The target is a tail assembly chaperone from Microbacterium sp. ZXX196; proteins of this family help phage tails assemble. The binder is a minibinder of 94 residues.

Target sequence: MAETAKKRPQDHKPKAPEKVEITIGDRTVPGKKVVVDGIEVRVPDEALDDFELLDDIRGFQDAQDASRLPSLVRRLVGAEWKTVMDGLRDKETGRVGVERASTFVMDLFEALAPNS

Starting binder sequence: DPNIIREIIRRRVRGKEVTFRVRYDKRTGRLYVEVESDDERLVEAAIRALRRMNRNAKLLSPNEVEIPPEQAAQYVKLGGLPFLSILFMLLFLQ

This is the structural model for those sequences.
Amino acid sequence: MAETAKKRPQDHKPKAPEKVEITIGDRTVPGKKVVVDGIEVRVPDEALDDFELLDDIRGFQDAQDASRLPSLVRRLVGAEWKTVMDGLRDKETGRVGVERASTFVMDLFEALAPNS
Amino acid sequence: DPNIIREIIRRRVRGKEVTFRVRYDKRTGRLYVEVESDDERLVEAAIRALRRMNRNAKLLSPNEVEIPPEQAAQYVKLGGLPFLSILFMLLFLQ
Repeated sequence: MAETAKKRPQDHKPKAPEKVEITIGDRTVPGKKVVVDGIEVRVPDEALDDFELLDDIRGFQDAQDASRLPSLVRRLVGAEWKTVMDGLRDKETGRVGVERASTFVMDLFEALAPNS
Repeated sequence: DPNIIREIIRRRVRGKEVTFRVRYDKRTGRLYVEVESDDERLVEAAIRALRRMNRNAKLLSPNEVEIPPEQAAQYVKLGGLPFLSILFMLLFLQ
């Protein structure tokens, strides 16, 4: 018999990211719209096929160079940088914490990934 | 043992959970990463990603690698942040 009191998280499986078209300058490119940490973000599909993004990820690992994290975010979110920074900013301190920003990127990667 | 620092990192890849159990030995500087998932293909992919990003890593078992001091230091300094590259590979390059 059905388990009447049981709710499964996978019954509300996160839906695939919404496919959208994104205007970058004079180009219109395909992308995805997702919500991460309460922030709506549009990421062009081409942003993930980016050798310099991979370089930022590697350089971030190699060094105490946390400055690679902002570059990585800029490559992913492009023109939406200000919106994302404003959404991540702690309202009391006015700062964007490195831990919150790194969690945002990891959650963004998970949200952008295709479901199998 | 006060010389062993432990951390657990849980992420989801295509609806499946993958867990990285990280142990750092302060005396030797070596880092040990054990991968757990119900999806054995995901374990294999994660081990491949760990070895690719850490060229000198030694495979201790099908689900565990040893990372020598020269590559382990970044994980200690940056905590879980170096796993960004691993996660990216699992999500997009497999």

The site lies mostly on target helices. Its centre is greasy, built from residues such as the target's Leu54, Ile57, Phe60, Met106 and Phe109, and its rim is polar or charged, with Gln61 and Gln64 on one side and Asp107 and Glu110 on another. The starting binder covers the centre with leucines and Phe88 and Phe92 from helix 3, while Arg11 on strand 1 faces the acidic residues. Nothing here is measured in a lab: the structures are computed, and each effect is called from a structure prediction model's own score for the interface. Each variant is compared with the parent, the best design so far.

## Variant 1: Q74A

Annotation for Q74A: predicted affinity-enhancing, so it becomes the parent. Position 74 sits on binder helix 2, where Gln74 rests against the target's Gln61. Ala74 still touches Gln61 and also reaches Gln64. Nearby, the binder's Met53 gains contact with the target's Arg58, and Leu78 with Phe60 and Ala66. A plausible reason is size: a small side chain may let its neighbours sit closer to the target.

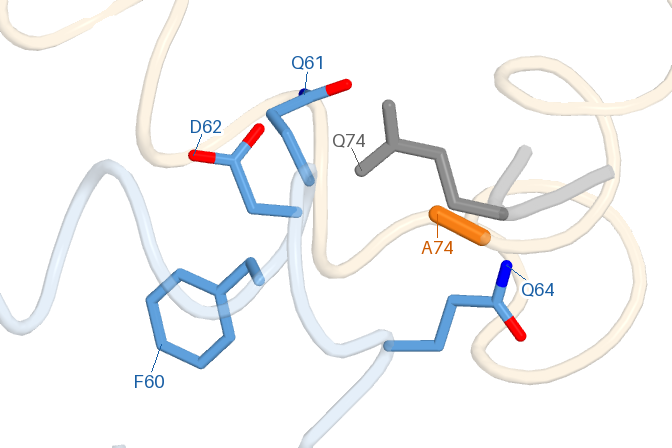
Q74A on binder helix 2, with the old side chain in gray, the new one in orange and the target's Phe60, Gln61, Asp62 and Gln64 in blue. Only one of the repeated predictions is pictured each time, with dashes for its possible hydrogen bonds; the text follows the consensus of the predictions, so the two can differ.

## Variant 2: R14L

The interaction made by the R14L variant is predicted to lose a great deal of strength against the parent, which stays as it is. Arg14 lies in a binder loop, against the target's Asn115. With Leu14, the model finds no placement it trusts. Leucine has neither the charge nor the hydrogen-bonding groups of arginine, which probably suits this polar edge poorly, though one modest contact hardly accounts for so large a drop.

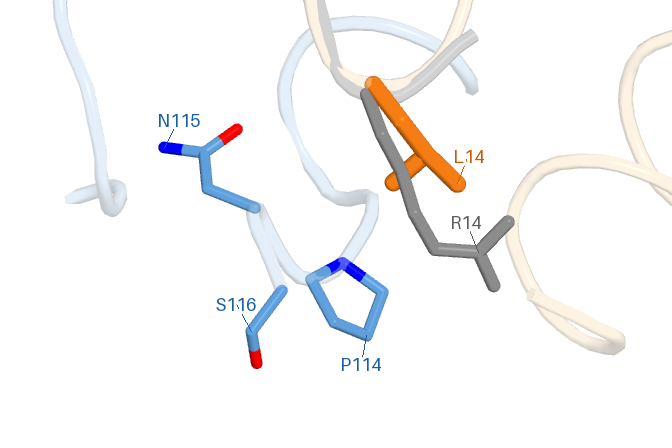
R14L in a binder loop, near the target's Pro114, Asn115 and Ser116.

## Variant 3: L93F

All told, the L93F variant is predicted to bind the target about as well as the parent, which is kept. Leu93 sits near the binder's C-terminal end and only grazes the target's Leu54. Phe93 makes a fuller contact with that same residue. Both side chains are nonpolar, so the swap changes size more than character, and the extra contact at this edge seems to add little.

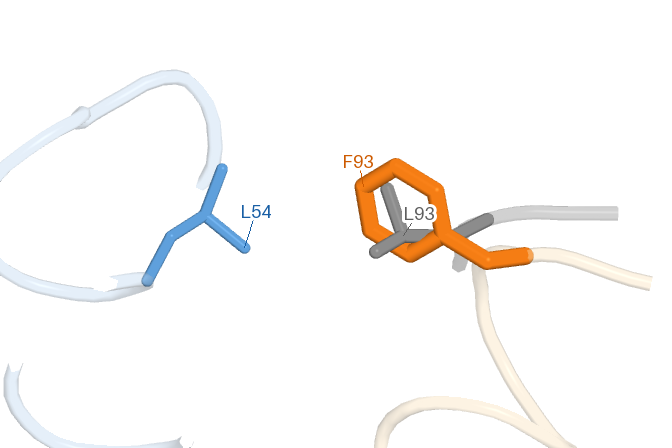
L93F near the binder's C-terminal end, beside the target's Leu54.

## Variant 4: N54S

N54S probably impairs binding badly, by the model's prediction, and the parent is unchanged. Asn54 is in the loop before binder helix 2, in light contact with the target's Gln61. Ser54 holds no lasting contact, and losses spread to its neighbours: Met53 leaves the target's Arg58, Tyr75 loses its hydrogen bond to Gln61, and Leu78 leaves Phe60. Serine is smaller than asparagine and may reach less well, but the scattered losses suggest that this loop also matters for how its neighbours sit.

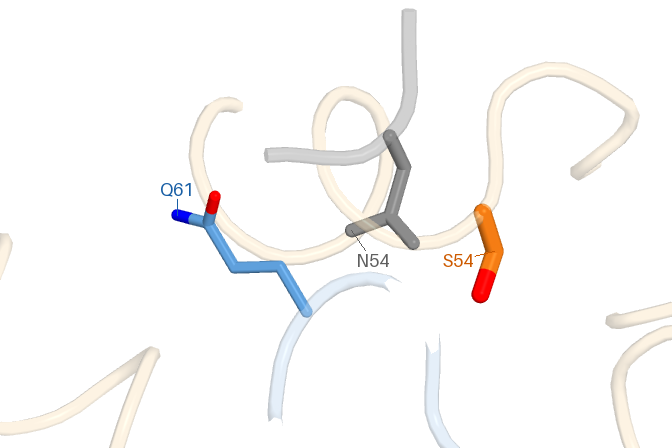
N54S in the loop before binder helix 2, beside the target's Gln61.

## Variant 5: F92Y

Against the parent, the F92Y variant is predicted to lose on affinity, and it is not carried forward. Phe92, on binder helix 3, fills a greasy patch made by the target's Leu48, Phe109, Leu112 and Ala113. Tyr92 keeps all of these but Leu112, and its side chain adds hydrogen bonds to the backbone of Phe109 and Ala113. The likely lesson is that a polar hydroxyl costs more in nonpolar surroundings than its new hydrogen bonds repay.

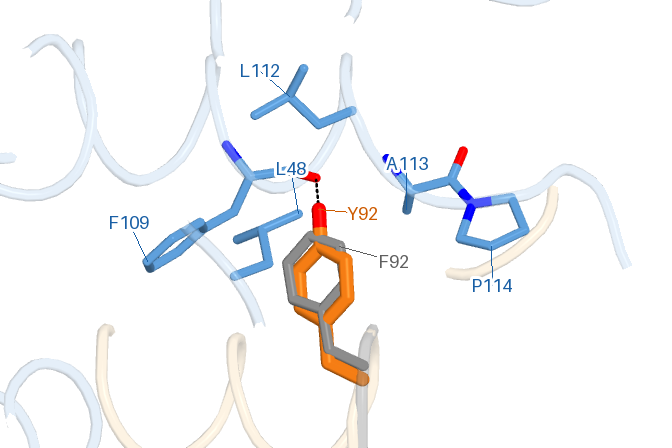
F92Y on binder helix 3, among the target's Leu48, Phe109, Leu112, Ala113 and Pro114.

## Variant 6: R12Y

It seems that the R12Y variant binds the target less strongly than the parent, as modelled, so the parent stands. On binder strand 1, Arg12 forms a salt bridge with the target's Asp11, while its backbone hydrogen-bonds to the target's Glu110. Tyr12 keeps the backbone bond, which does not depend on the side chain, but the salt bridge is gone. Tyrosine carries no positive charge to offer Asp11, which probably explains the loss.

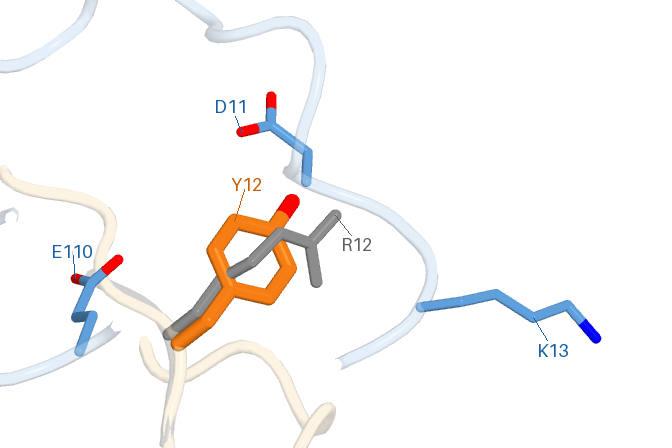
R12Y on binder strand 1, near the target's Asp11, Lys13 and Glu110.

## Variant 7: L81Q

Annotation for L81Q: predicted strongly affinity-reducing, with the parent retained. Leu81, on binder helix 3, nestles against the target's Ala66 and Ser102. Once Gln81 replaces it, the model can no longer settle on a credible arrangement. Glutamine is close to leucine in size but polar, so the likely problem is putting a polar group where a nonpolar one is wanted.

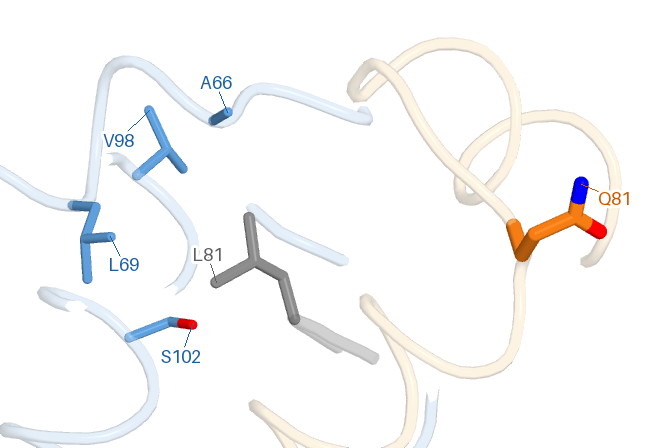
L81Q on binder helix 3, near the target's Ala66, Leu69, Val98 and Ser102.

## Variant 8: R11F

The interaction made by the R11F variant is predicted to lose strength against the parent, which remains in place. Arg11, on binder strand 1, lies along the target's Met106 and Glu110 and forms salt bridges with Asp107 and Glu110. Phe11 only skims Met106 and Glu110. The backbone hydrogen bond from the binder's Arg12 to Glu110 and the one from Ser85 to the backbone of the target's Ile57 also disappear. An uncharged ring cannot answer two acidic residues, which is the probable reason.

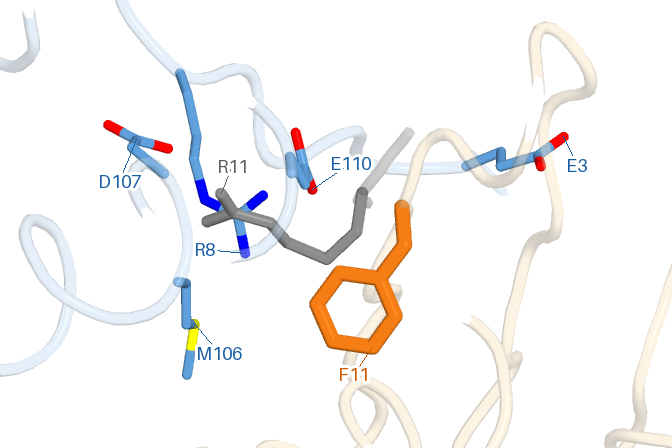
R11F on binder strand 1, near the target's Glu3, Arg8, Met106, Asp107 and Glu110.

## Variant 9: Y75E

All told, the Y75E variant is predicted to bind the target much more weakly, so the parent does not change. Tyr75, on binder helix 2, both lies against the target's Gln61 and hydrogen-bonds to it. With Glu75 the model gives no dependable pose. Glutamate is still polar, but it lacks tyrosine's aromatic ring and brings a negative charge; losing the ring is probably part of the trouble.

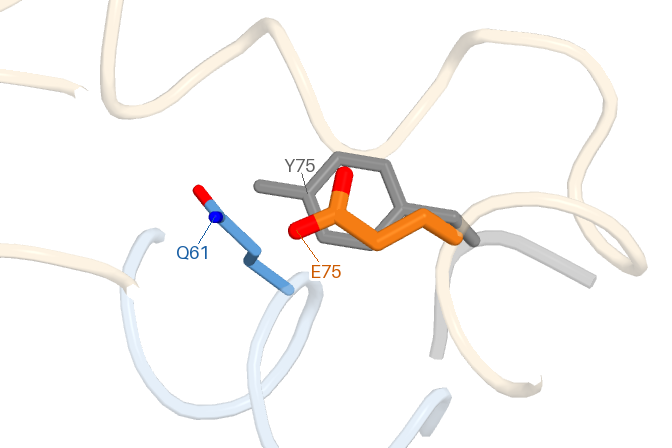
Y75E on binder helix 2, beside the target's Gln61.

## Variant 10: P82I

P82I probably impairs binding severely, according to the prediction, and the parent is kept. Pro82 is on binder helix 3, and its backbone hydrogen-bonds to the target's Gln61. With Ile82 the predicted complex is no longer reliable. Since the recorded contact belongs to the backbone, side-chain chemistry does not explain the result directly. Proline is unusually rigid, though, and that stiffness may help hold the backbone in place.

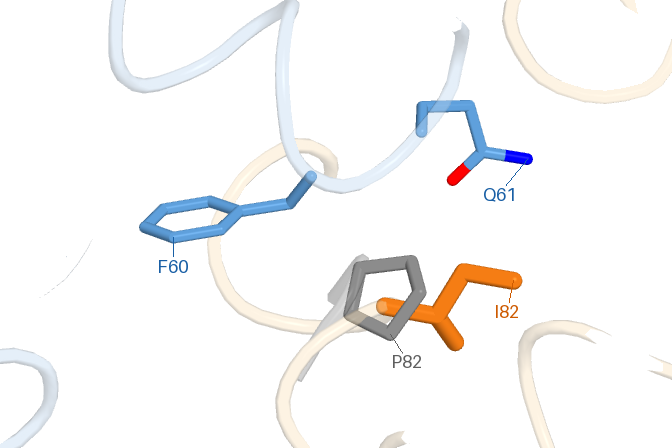
P82I on binder helix 3, near the target's Phe60 and Gln61.

## Variant 11: F92R

Against the parent, the F92R variant is predicted to lose heavily on affinity, and the parent still carries Phe92. That ring rests on the target's Leu48, Phe109, Leu112 and Ala113, all nonpolar. Arg92 leaves the model without a pose it can stand behind. A positive charge is a poor match for greasy neighbours, and the drop is larger than the one seen with tyrosine, which at least keeps an aromatic ring.

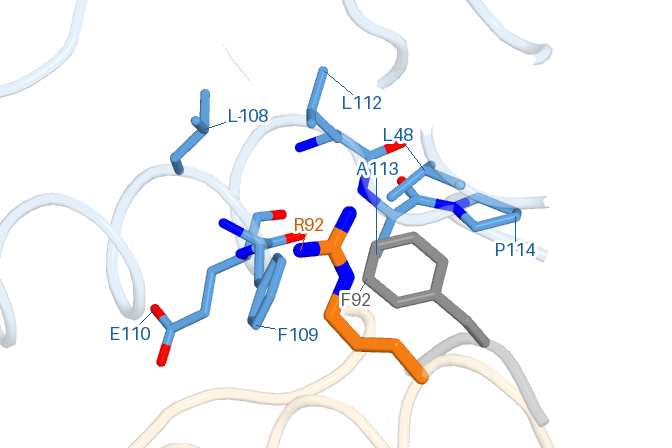
F92R on binder helix 3, near the target's Leu48, Phe109, Leu112 and Ala113.

## Variant 12: Y75T

It seems that the Y75T variant binds the target far less strongly than the parent, in the model's estimate, and the parent is unaltered. The starting point is again Tyr75, touching and hydrogen-bonding the target's Gln61. Thr75 also has a hydroxyl, yet the prediction yields no trustworthy placement. Keeping a hydroxyl is evidently not enough; threonine is much smaller and has no ring, which probably leaves Gln61 poorly covered.

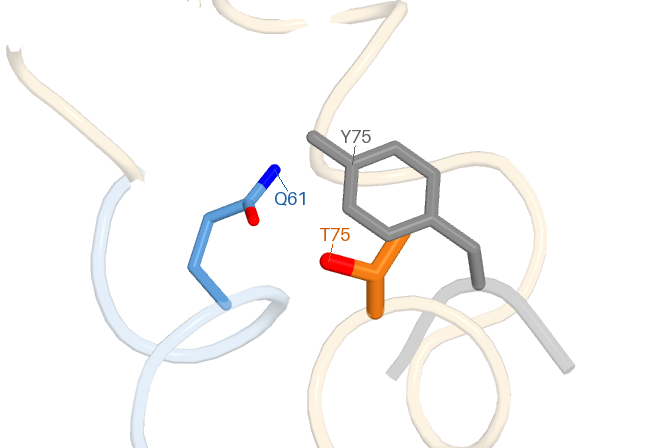
Y75T on binder helix 2, beside the target's Gln61.

## Variant 13: L87I

Annotation for L87I: predicted affinity-reducing, so the parent keeps Leu87. This residue of binder helix 3 sits against the target's Met106 and Glu110. Ile87 makes only a faint contact with Met106. Elsewhere the binder's Leu81 gains Phe60, and Ser85 trades its hydrogen bond to the backbone of Ile57 for one to Gln61. Isoleucine matches leucine in size and polarity, so its different shape is the likely cause.

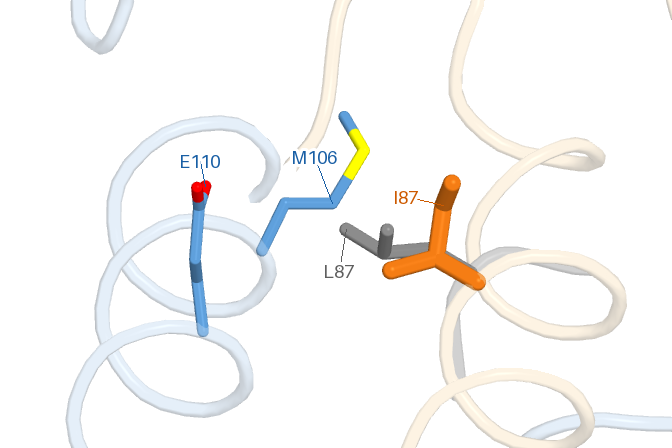
L87I on binder helix 3, near the target's Met106 and Glu110.

## Variant 14: L91F

The interaction made by the L91F variant is predicted to lose much of its strength against the parent, which goes forward as before. Leu91, on binder helix 3, touches the target's Phe109, Glu110 and Ala113. With Phe91 no convincing pose emerges. Both residues are nonpolar, so greasiness is not the issue; phenylalanine's extra bulk may simply not fit.

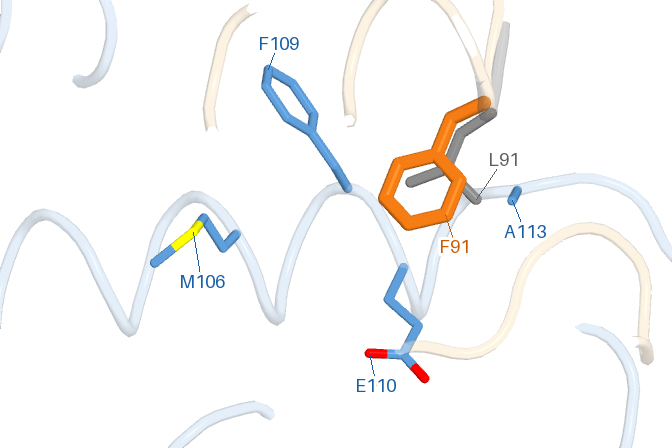
L91F on binder helix 3, near the target's Met106, Phe109, Glu110 and Ala113.

## Variant 15: Y75A

All told, the Y75A variant is predicted to bind the target much more weakly, and the parent retains Tyr75. Alanine removes both the ring and the hydroxyl that meet the target's Gln61, and the model loses confidence in the complex. Glutamate, threonine and alanine differ in charge and polarity, but all lack the aromatic ring, so the ring is the feature this position most probably needs.

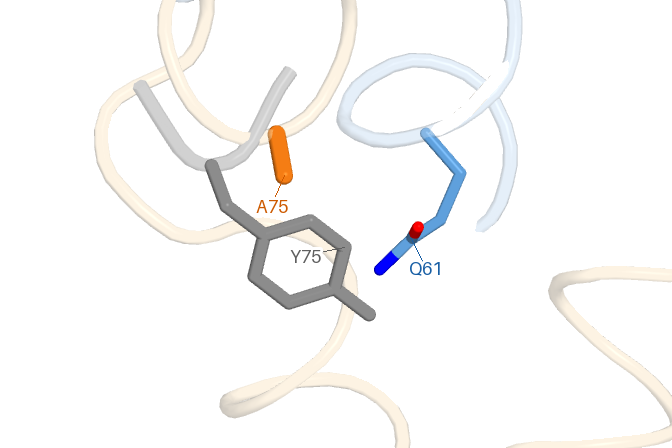
Y75A on binder helix 2, beside the target's Gln61.

## Variant 16: E7W

E7W probably improves binding, by prediction, and joins Q74A in the parent. The contacts do not explain why. On binder strand 1, Glu7 hardly meets the target's Ala2, and Trp7 has no lasting contact at all. Further away, Leu81 gains the target's Phe60, while Ala74 loses Gln64 and Ser85 loses its hydrogen bond to the backbone of Ile57. The gain is best taken as an unexplained prediction.

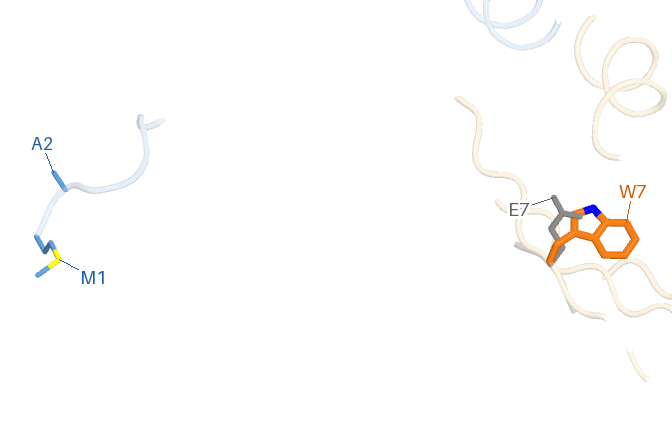
E7W on binder strand 1, near the target's Met1 and Ala2.

## Variant 17: A74F

Against the parent, the A74F variant is predicted to lose on affinity, so Ala74 stays. Ala74 touches only the target's Gln61, whereas Phe74 reaches Phe60, Gln61 and Gln64. Yet Leu78 loses Phe60 and Gln64, and Leu81 loses Ala66, even as backbone hydrogen bonds appear from the binder's Arg52 and Glu70. The large ring probably crowds its neighbours: more contact at one position need not mean a better interface.

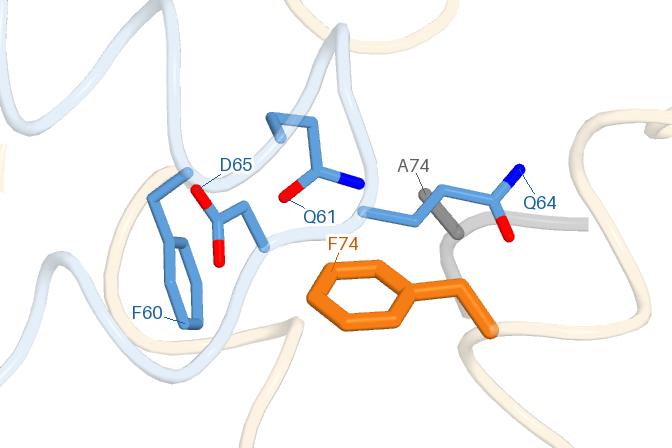
A74F on binder helix 2, near the target's Phe60, Gln61, Gln64 and Asp65.

## Variant 18: L84I

It seems that the L84I variant binds the target more strongly than the parent, as computed, and it becomes the new parent, alongside Q74A and E7W. Leu84, on binder helix 3, touches the target's Phe60, Val105, Met106 and Phe109. Ile84 keeps Phe60 and Met106 and adds Ser102, but gives up the other two. Arg11 swaps its salt bridge to Glu110 for a hydrogen bond to the backbone of Met106, and the backbone bond to Glu110 passes from Arg12 to Arg14. Isoleucine's shape may suit this spot better, though the contact changes are too mixed to settle it.

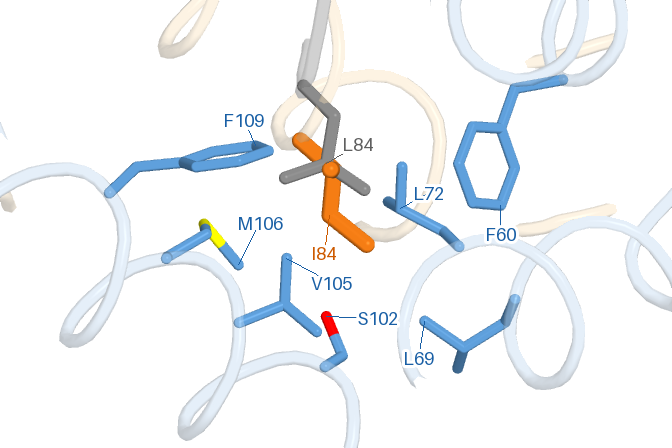
L84I on binder helix 3, among the target's Phe60, Ser102, Val105, Met106 and Phe109.

## Variant 19: L78I

Annotation for L78I: predicted affinity-neutral, so the parent is retained. Leu78, on binder helix 2, touches the target's Gln64; Ile78 adds Phe60 and Ala66. Against that, Lys77 loses its hydrogen bond to Gln64, and the bonds of Arg11 and Arg14 shift back towards the earlier pattern around Glu110. Both side chains are nonpolar and equal in size, and the local gains and distant losses may roughly cancel.

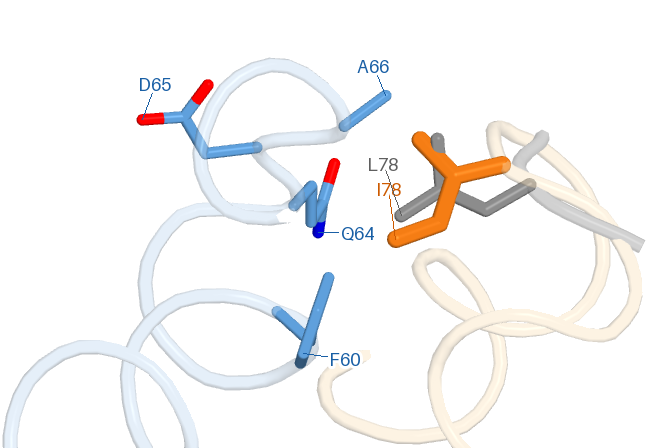
L78I on binder helix 2, near the target's Phe60, Gln64, Asp65 and Ala66.

## What this target wants from a binder

The best design overall carries Q74A, E7W and L84I. It is predicted to be far better than the start, with a confidently modelled interface.

Final binder sequence: DPNIIRWIIRRRVRGKEVTFRVRYDKRTGRLYVEVESDDERLVEAAIRALRRMNRNAKLLSPNEVEIPPEQAAAYVKLGGLPFISILFMLLFLQ

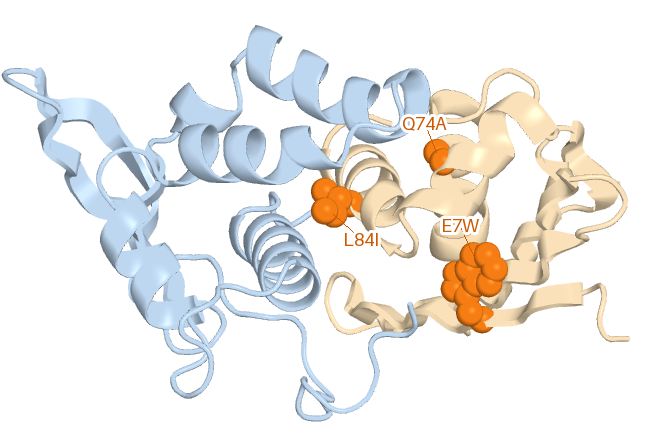
The whole final complex, with the target in pale blue, the binder in pale orange and the side chains that differ from the start as orange spheres.

The predictions favor a nonpolar face on binder helix 3, set against the target's greasy centre. Position 92 wants phenylalanine; a hydroxyl costs something there and a positive charge far more. Position 81 wants a nonpolar side chain rather than glutamine. Shape matters too: leucine is favored over isoleucine at 87 and over phenylalanine at 91, while isoleucine is favored at 84. Phe88, which covers the target's Leu53, Leu54, Ile57 and Phe109, looks central but is never varied.

Around the target's Gln61, the predictions favor tyrosine at 75, a small residue at 74, asparagine at 54 and proline at 82, the last for reasons the contacts leave open. On the charged side, they favor arginine at 11, facing Asp107, and at 12 and 14, where the uncharged replacements tried all fare worse. Positions 78 and 93 tolerate a change between nonpolar residues. Tryptophan at 7 is favored without a clear reason, so it offers no general rule.

What to avoid, then, is polarity or charge in the greasy centre, loss of the ring at 75, loss of positive charge near the acidic rim, and bulk added merely to gain contacts.